Designing a minibinder against Plasmodium RPC8

The target is the putative DNA-directed RNA polymerase III subunit RPC8 from Plasmodium.

Target sequence: MFSLFRIEDVLNIETHFKDSEIKNVIEFLLRAKYIDKVIQNVGFCVGLYDIIEIKNKEIIKGSGEIRLKVIFRLVIFQPFENEIIEGFVKSSDSNGIIISLGFFENIRVNSANLKEPKEFDREKKEWYWTYEGIKFFYTKDELIRVRILDTYFSDPNEMNKDESIPSMSITGTVQQDGLGLVKWWK

Starting binder sequence: MQEFFDLMFRFLNTDDKDEMEEILEELIEVAKRAGEEDPEDRRFYARIIKAVAAQRGLKFDFD

A model of the two together, with the target as the first chain:
């Protein structure tokens, strides 16, 4: 579900900061740059774990800035194929169910991956499946257990320059015993 | 940030129910302390806590 990703970046900071402040300034800049964003072919960044090394390479003449190379680790969300994760039912339509983790909401269980026999209740806008004459609804805001099928990143070559924001999409299934709403199995 | 994520990794990997509950309380305390400096940090950590509690079968939310 979560992993550490080591990365190097170049930052410019103003020379008026004291040495005791430099690490905090770097942390602020890195958080603003990376947190709550998709990193192409890596995953969704949920945080800055640590700073491994700060290299003072050069003072930029005339600007009053210092250019630093920083090596650090990010906390990345990208589940493995076949990993079991739990989230919340966010929304439903005739195509399936959207699942939220709160910090990340681009997770879908397509209708083909719902438990059978299934039907979409157009009045409630909810899917259900039937077992021994009882309807089991995929109710909004309920805790749902999903097996991960695939993770997809937007292709930068297929995006216009105006739409070059990286995205990550996850698909999953509930078609095994123990999957679907957690409360069904308690 | 490192303290929070160390706690998060322990929370996700422990088999001890008592340890899990203790770590959840520590996660909440770190989020509250971060919120004293910056209210956006509290909201940020609260979203992650909700997600990781869900992995342990808990519907958990604090504001």
């Amino acid at each position: 579900m979560f992993s550490l990703f080591r990365i190097e970046d170049v930052l410019n900071i103003e020379t008026h900061f004291k040495d005791s402040e430099i690490k905090n300034v770097i942390e602020f800049l890195l958080r603003a740059k990376y947190i709550d964003k998709v990193i192409q072919n890596v995953g969704f960044c949920v945080g800055l774990y640590d700073i491994i090394e700060i290299k003072n390479k050069e003072i930029i003449k005339g600007s009053g800035e210092i250019r630093l190379k920083v090596i650090f680790r990010l906390v990345i969300f990208q589940p493995f194929e076949n990993e079991i994760i739990e989230g919340f039912v966010k929304s439903s339509d005739s195509n399936g169910i959207i699942i939220s983790l709160g910090f990340f909401e681009n997770i879908r269980v397509n209708s083909a991956n719902l438990k059978e026999p299934k039907e979409f209740d157009r009045e409630k806008k909810e899917w259900y499946w039937t077992y021994e004459g009882i309807k089991f609804f995929y109710t909004k805001d309920e805790l749902i257990r999903v097996r991960i099928l695939d993770t997809y990143f937007s292709d930068p070559n297929e995006m216009n320059k105006d739409e070059s924001i990286p995205s990550m999409s996850i698909t999953g299934t509930v078609q095994q015993d123990g999957l679907g709403l957690v409360k069904w199995w308690k | 940030m490192q303290e929070f994520f160390d706690l998060m990794f322990r929370f996700l990997n422990t088999d001890d129910k008592d340890e899990m509950e203790e770590i959840l309380e520590e996660l909440i305390e770190v989020a509250k302390r971060a919120g004293e400096e910056d209210p956006e940090d509290r909201r940020f950590y609260a979203r992650i806590i909700k997600a990781v509690a869900a992995q342990r079968g808990l519907k958990f939310d604090f504001d």

All structures here are models, and every statement about binding is a prediction drawn from a computed interface, not a measurement.

The first design makes the binder replacements L12→R/K50→R and scores far below the starting sequence, which serves as the reference. In the reference, binder L12 in helix 1 rests on target F2, and binder K50 in helix 3 lies against target F88. The new design cannot be placed reliably on the target. Putting a charge where leucine covers an aromatic ring is a plausible cause, though the two changes are not separated.

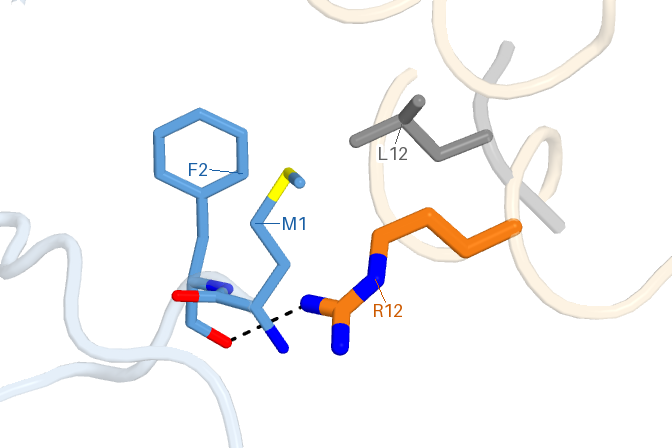
Binder L12→R near target M1 and F2, with the old side chain gray, the new one orange and target residues blue. Here and below, any dashes link polar atoms that lie close in one sampled model; the text goes by what most predictions agree on, which may be fewer bonds.

F5→L/L12→W is predicted to destabilize the complex severely. Binder F5 ordinarily spreads across target V46, G47, Y49 and V75. Leucine offers less surface there, while tryptophan may crowd target F2, but the model finds no dependable binding position in which to check either idea. The reference stands.

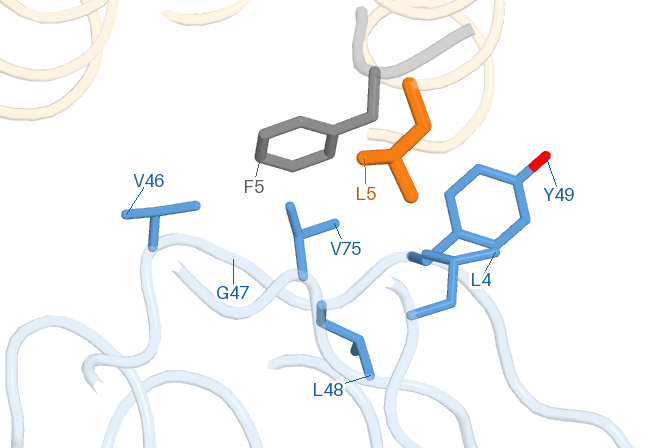
Binder F5→L, overlaid on the earlier design's pose, with target L4, V46, G47, L48, Y49 and V75.

I48→L/A51→F, both in helix 3, is expected to help and becomes the reference. Binder I48 only grazes target V46, whereas leucine settles against both V46 and F103. At position 51, phenylalanine keeps alanine's contacts with target L101 and F103 and extends to target M1 and F2. Binder F9 and V52 lose their packing on target F2, while binder R47 gains target G102 and F103. The pair appears to fill a hydrophobic patch more completely, although the credit cannot be divided.

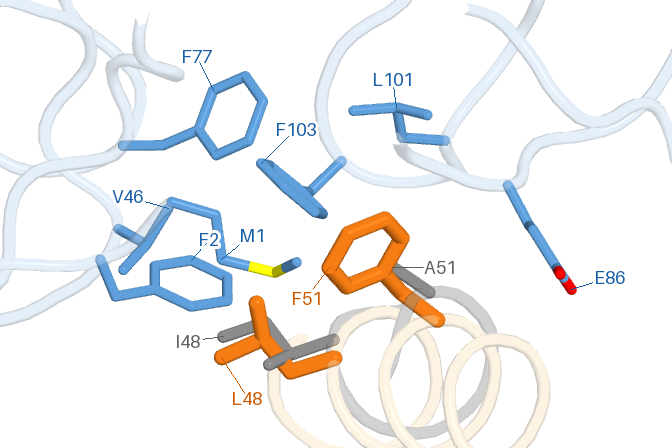
Binder A51→F and I48→L among target M1, F2, V46, F77, E86, L101 and F103.

With F44→R alone, the design scores above the reference and takes its place. Binder F44, in helix 3, lies on target I35 and V46. Arginine gives up V46, keeps I35 and forms a salt bridge with target D36, which binder R47 no longer pairs with. Binder D38 also gains a salt bridge to target R31, and binder L48 reaches target F2. Arginine probably suits this spot because its chain can cover a hydrophobic residue while its tip meets an acid, despite the nearby positive charge of target R31.

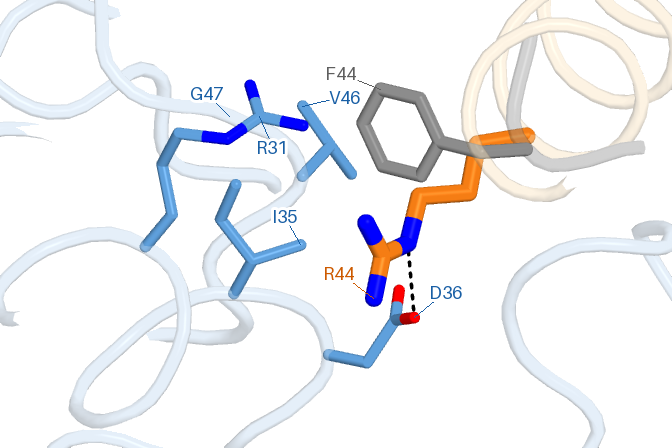
Binder F44→R beside target R31, I35, D36, V46 and G47.

F5→H/V52→W is expected to hurt badly and is dropped. Histidine puts a polar ring on the largely nonpolar surface around target V46 and V75, and tryptophan adds much bulk where binder V52 just brushes target F2. Either could be responsible, since the resulting placement is too uncertain to read contacts from.

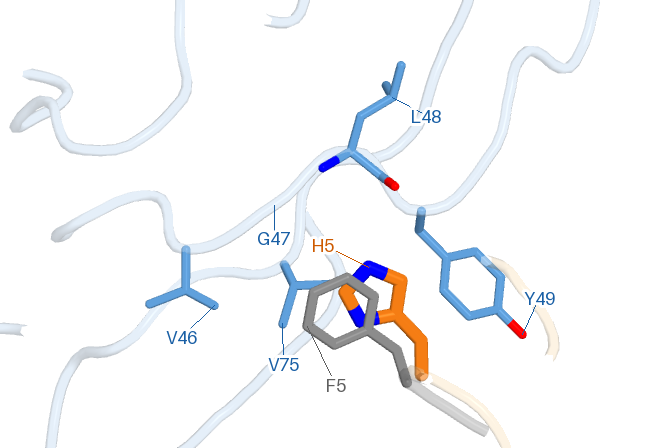
Binder F5→H, overlaid on the earlier design's pose, with target V46, G47, L48, Y49 and V75.

The design carrying F51→I/Q55→F scores below the reference. Isoleucine keeps target L101 and F103 and picks up F88, but loses M1, F2 and I85. Phenylalanine at binder position 55, in helix 3, touches target M1, I85 and E86 but cannot make glutamine's hydrogen bond to the E86 backbone. The added packing apparently fails to repay the shorter reach at 51 and the lost bond.

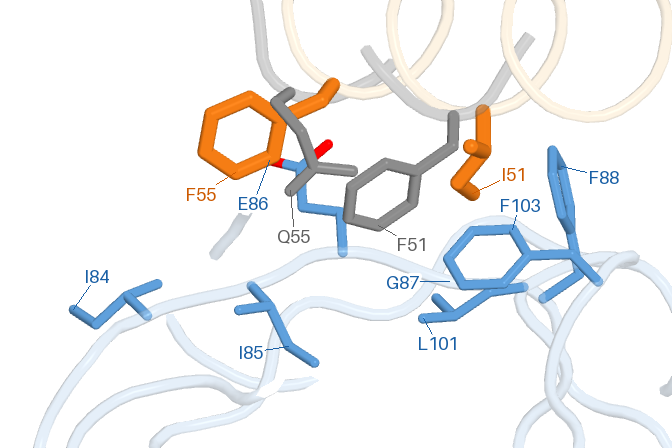
Binder F51→I and Q55→F with target I84, I85, E86, G87, F88, L101 and F103.

R44→I/L48→Y is predicted to destabilize the complex and is not kept. Isoleucine makes no lasting contact, so the packing on target I35 and the bridge to target D36 disappear. Tyrosine holds target V46 and F103 but loses F2. Binder D38 and D41 also lose their bridges to target R31, suggesting that the whole charged edge of the interface loosens.

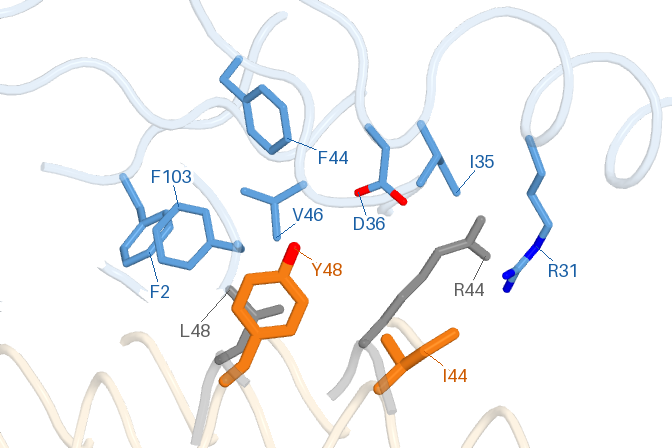
Binder L48→Y and R44→I with target F2, R31, I35, D36, F44, V46 and F103.

F5→L/A54→D also scores below the reference. Leucine retains target G47, Y49 and V75 but falls short of V46. Binder A54, in helix 3, lightly touches target E86 and L143; aspartate presses on L143 and brings a negative charge toward E86. Both changes could cost something, as could the lost bridge from binder D38 to target R31. Leucine at 5 allows a defined complex here, which hints that L12→W contributed to the earlier collapse.

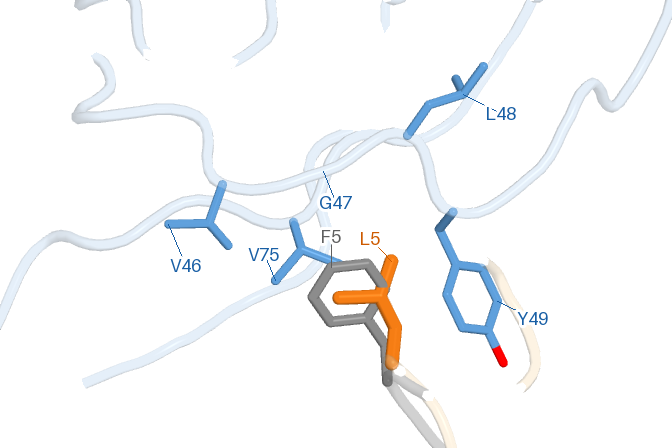
Binder F5→L against target V46, G47, L48, Y49 and V75.

With M8→L/R47→L, the design scores about level with the reference, which stays. Leucine at 8, in helix 1, covers target F2 as methionine does. Leucine at 47 keeps target G102 and adds F103, while binder F51 slips off target I85. Both positions seem to accept leucine, with no net gain.

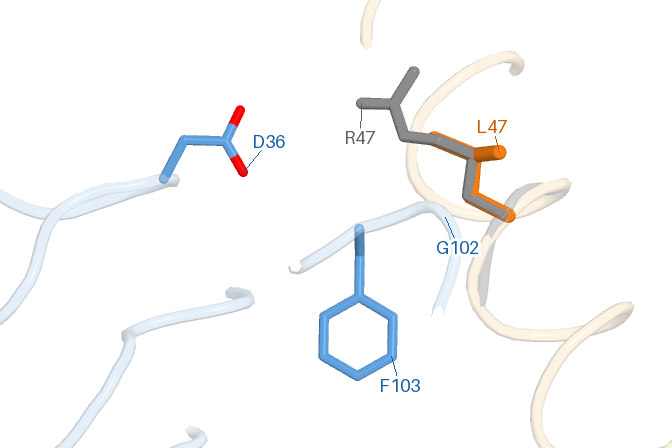
Binder R47→L near target D36, G102 and F103.

M1→N/K50→Q is expected to make little difference and is set aside. The binder's first residue hydrogen bonds to target L48 backbone to backbone, so the bond survives a new side chain. Glutamine at 50 has only a faint contact with target F88, suggesting that lysine's packing there matters little.

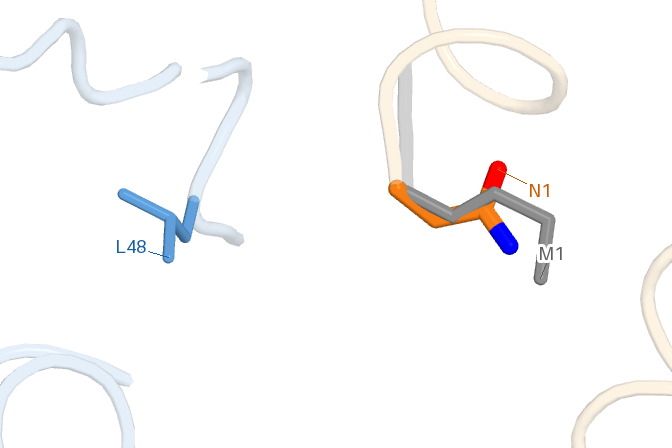
Binder M1→N beside target L48.

D6→K/F51→T is expected to hurt, leaving the reference in place. Lysine at 6, in helix 1, still lies against target Y49 but lacks aspartate's hydrogen bond to it. Threonine at 51 keeps target M1, L101 and F103 and bonds to the L101 backbone, yet loses F2 and I85. Binder L12 also leaves target F2, and binder Q55 trades its packing for a bond to the backbone of target I84. As with isoleucine, a smaller residue at 51 accompanies a lower score, though again with a second replacement present.

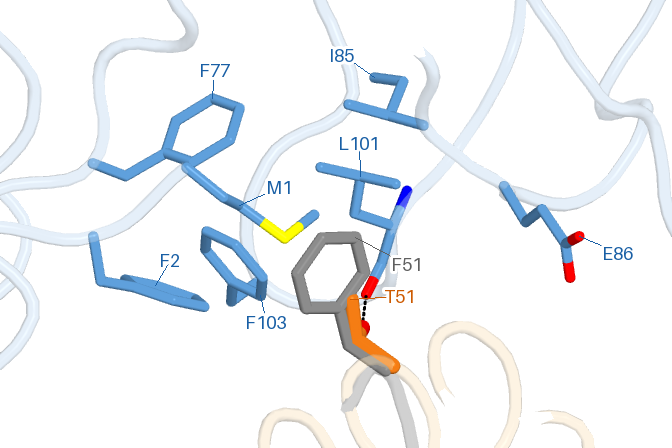
Binder F51→T among target M1, F2, F77, I85, E86, L101 and F103.

The single replacement L48→F is predicted to destabilize the complex and is discarded. Like tyrosine, phenylalanine keeps target V46 and F103 but loses F2. Farther off, binder D38 loses target R31 and binder Q55 loses target M1. The likely reading is that a rigid ring fits this space less well than leucine and shifts the binder slightly.

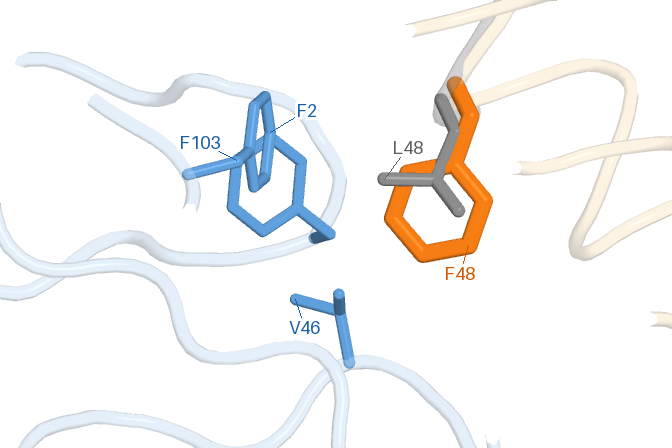
Binder L48→F with target F2, V46 and F103.

F9→W scores on a par with the reference and is not adopted. Binder F9, in helix 1, contacts target L4 and V75, and tryptophan adds F2, S3 and Y49. There is evidently room for the larger ring, but the contacts do not explain why it brings no benefit.

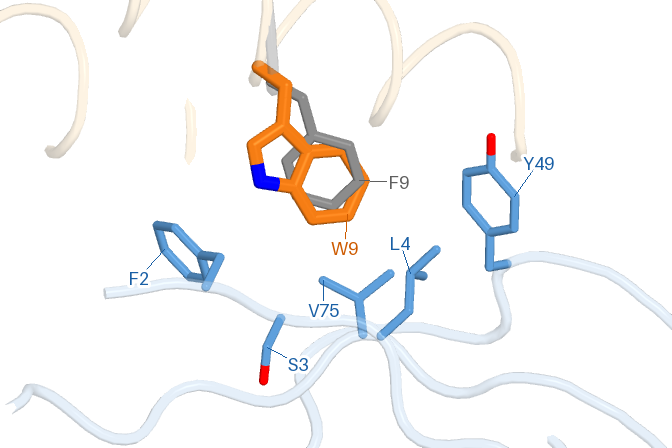
Binder F9→W with target F2, S3, L4, Y49 and V75.

For D38→Y, predicted stability is essentially unchanged, so aspartate stays. This binder loop residue exchanges its salt bridge with target R31 for packing against the same arginine. Either the two interactions are comparable or neither contributes much, so the loss of this bridge alone is a weak explanation for earlier declines.

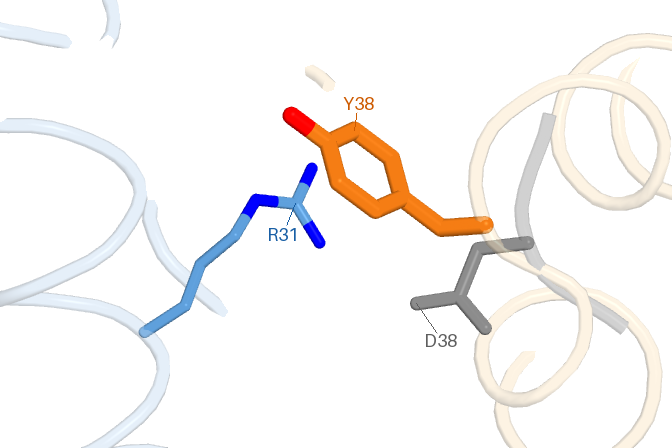
Binder D38→Y next to target R31.

Q2→K/A54→L is expected neither to help nor to hurt, and the reference holds. Lysine, in helix 1, keeps glutamine's packing on target Y49 and adds a backbone hydrogen bond to it. Leucine at 54 fills out against target E86, F88 and L143, while binder K50 loses F88. One contact with that ring may simply substitute for another.

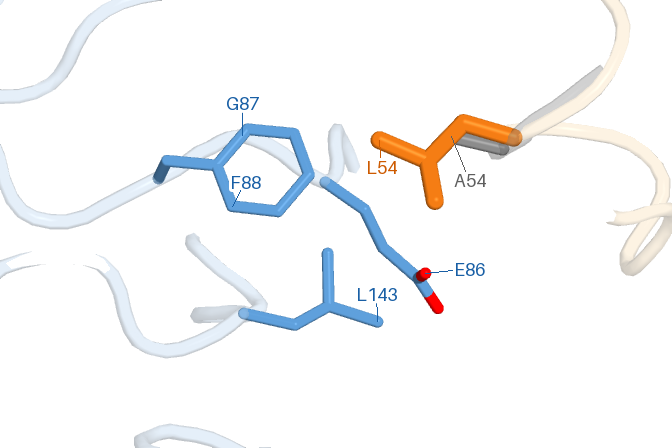
Binder A54→L with target E86, G87, F88 and L143.

The design with K50→R/V52→M scores much like the reference and is not carried forward. Neither new side chain stays in touch with the target, so the packing of 50 on target F88 and the light touch of 52 on target F2 look dispensable. This tolerance of arginine at 50 points to L12→R as the likelier problem in the first design, although the surrounding sequence has since changed.

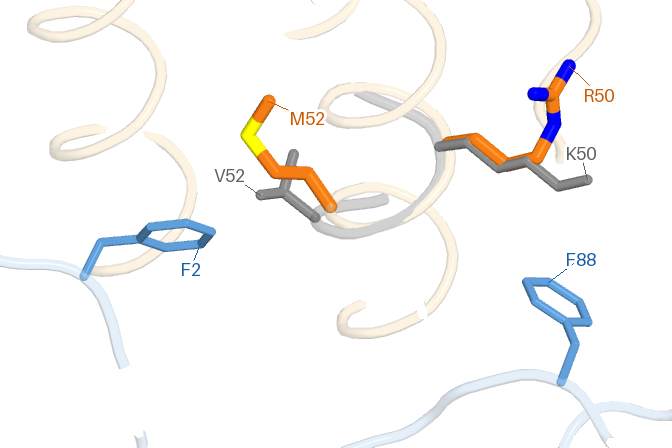
Binder K50→R and V52→M near target F2 and F88.

Q2→K/D61→E leaves the predicted stability about the same and is not retained. Lysine again packs on target Y49 and gains the backbone bond to it, without evident advantage. Binder position 61, in a loop, stays away from the target with either acid.

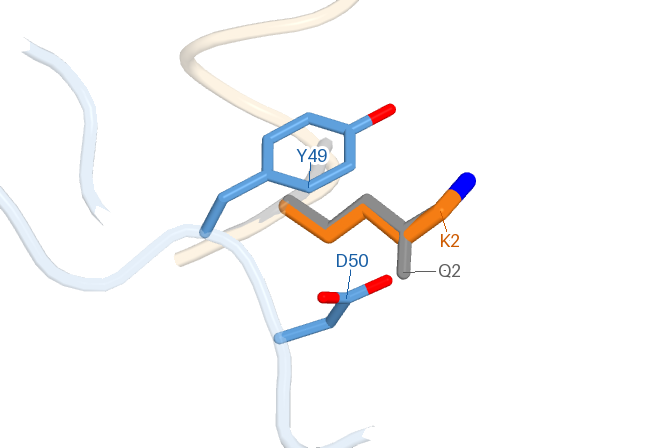
Binder Q2→K beside target Y49 and D50.

The best design overall is the reference carrying F44→R/I48→L/A51→F. It scores above the starting binder, and its interface is modeled with confidence.

Final binder sequence: MQEFFDLMFRFLNTDDKDEMEEILEELIEVAKRAGEEDPEDRRRYARLIKFVAAQRGLKFDFD

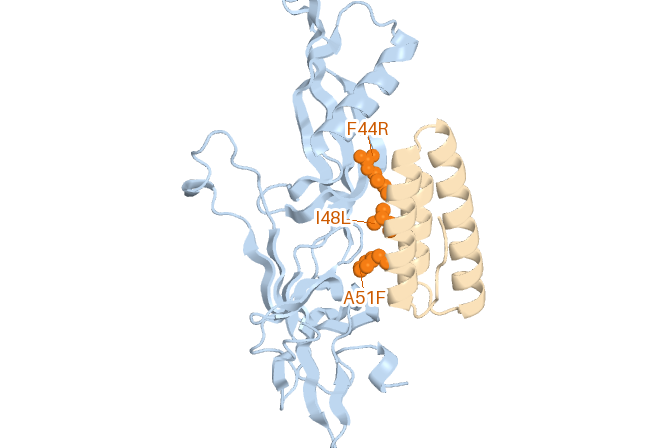
The whole final complex, with the target pale blue, the binder pale orange and the side chains that differ from the start as orange spheres.

The predictions favor a binder that covers this target's hydrophobic surface with two helices. In helix 1, they favor F5 over target V46, G47, Y49 and V75, an aromatic at 9, and moderately sized nonpolar residues at 8 and 12 against target F2. In helix 3, they favor L48 between target F2, V46 and F103, and F51 spanning target M1, F2, I85, L101 and F103. At the edge, binder R44 is preferred for covering target I35 while pairing with D36. The hydrogen bonds from binder D6 to target Y49 and from binder Q55 to the target E86 backbone look worth keeping, though neither is tested alone.

The clearest thing to avoid is an aromatic ring at binder position 48. On the evidence of paired replacements, the predictions also disfavor leucine or histidine at 5, arginine or tryptophan at 12, smaller residues at 51, tryptophan at 52 and an acid at 54. Binder positions 1, 2, 38, 47, 50 and 61 tolerate the alternatives tried, and extra contacts alone do not reliably bring a predicted gain.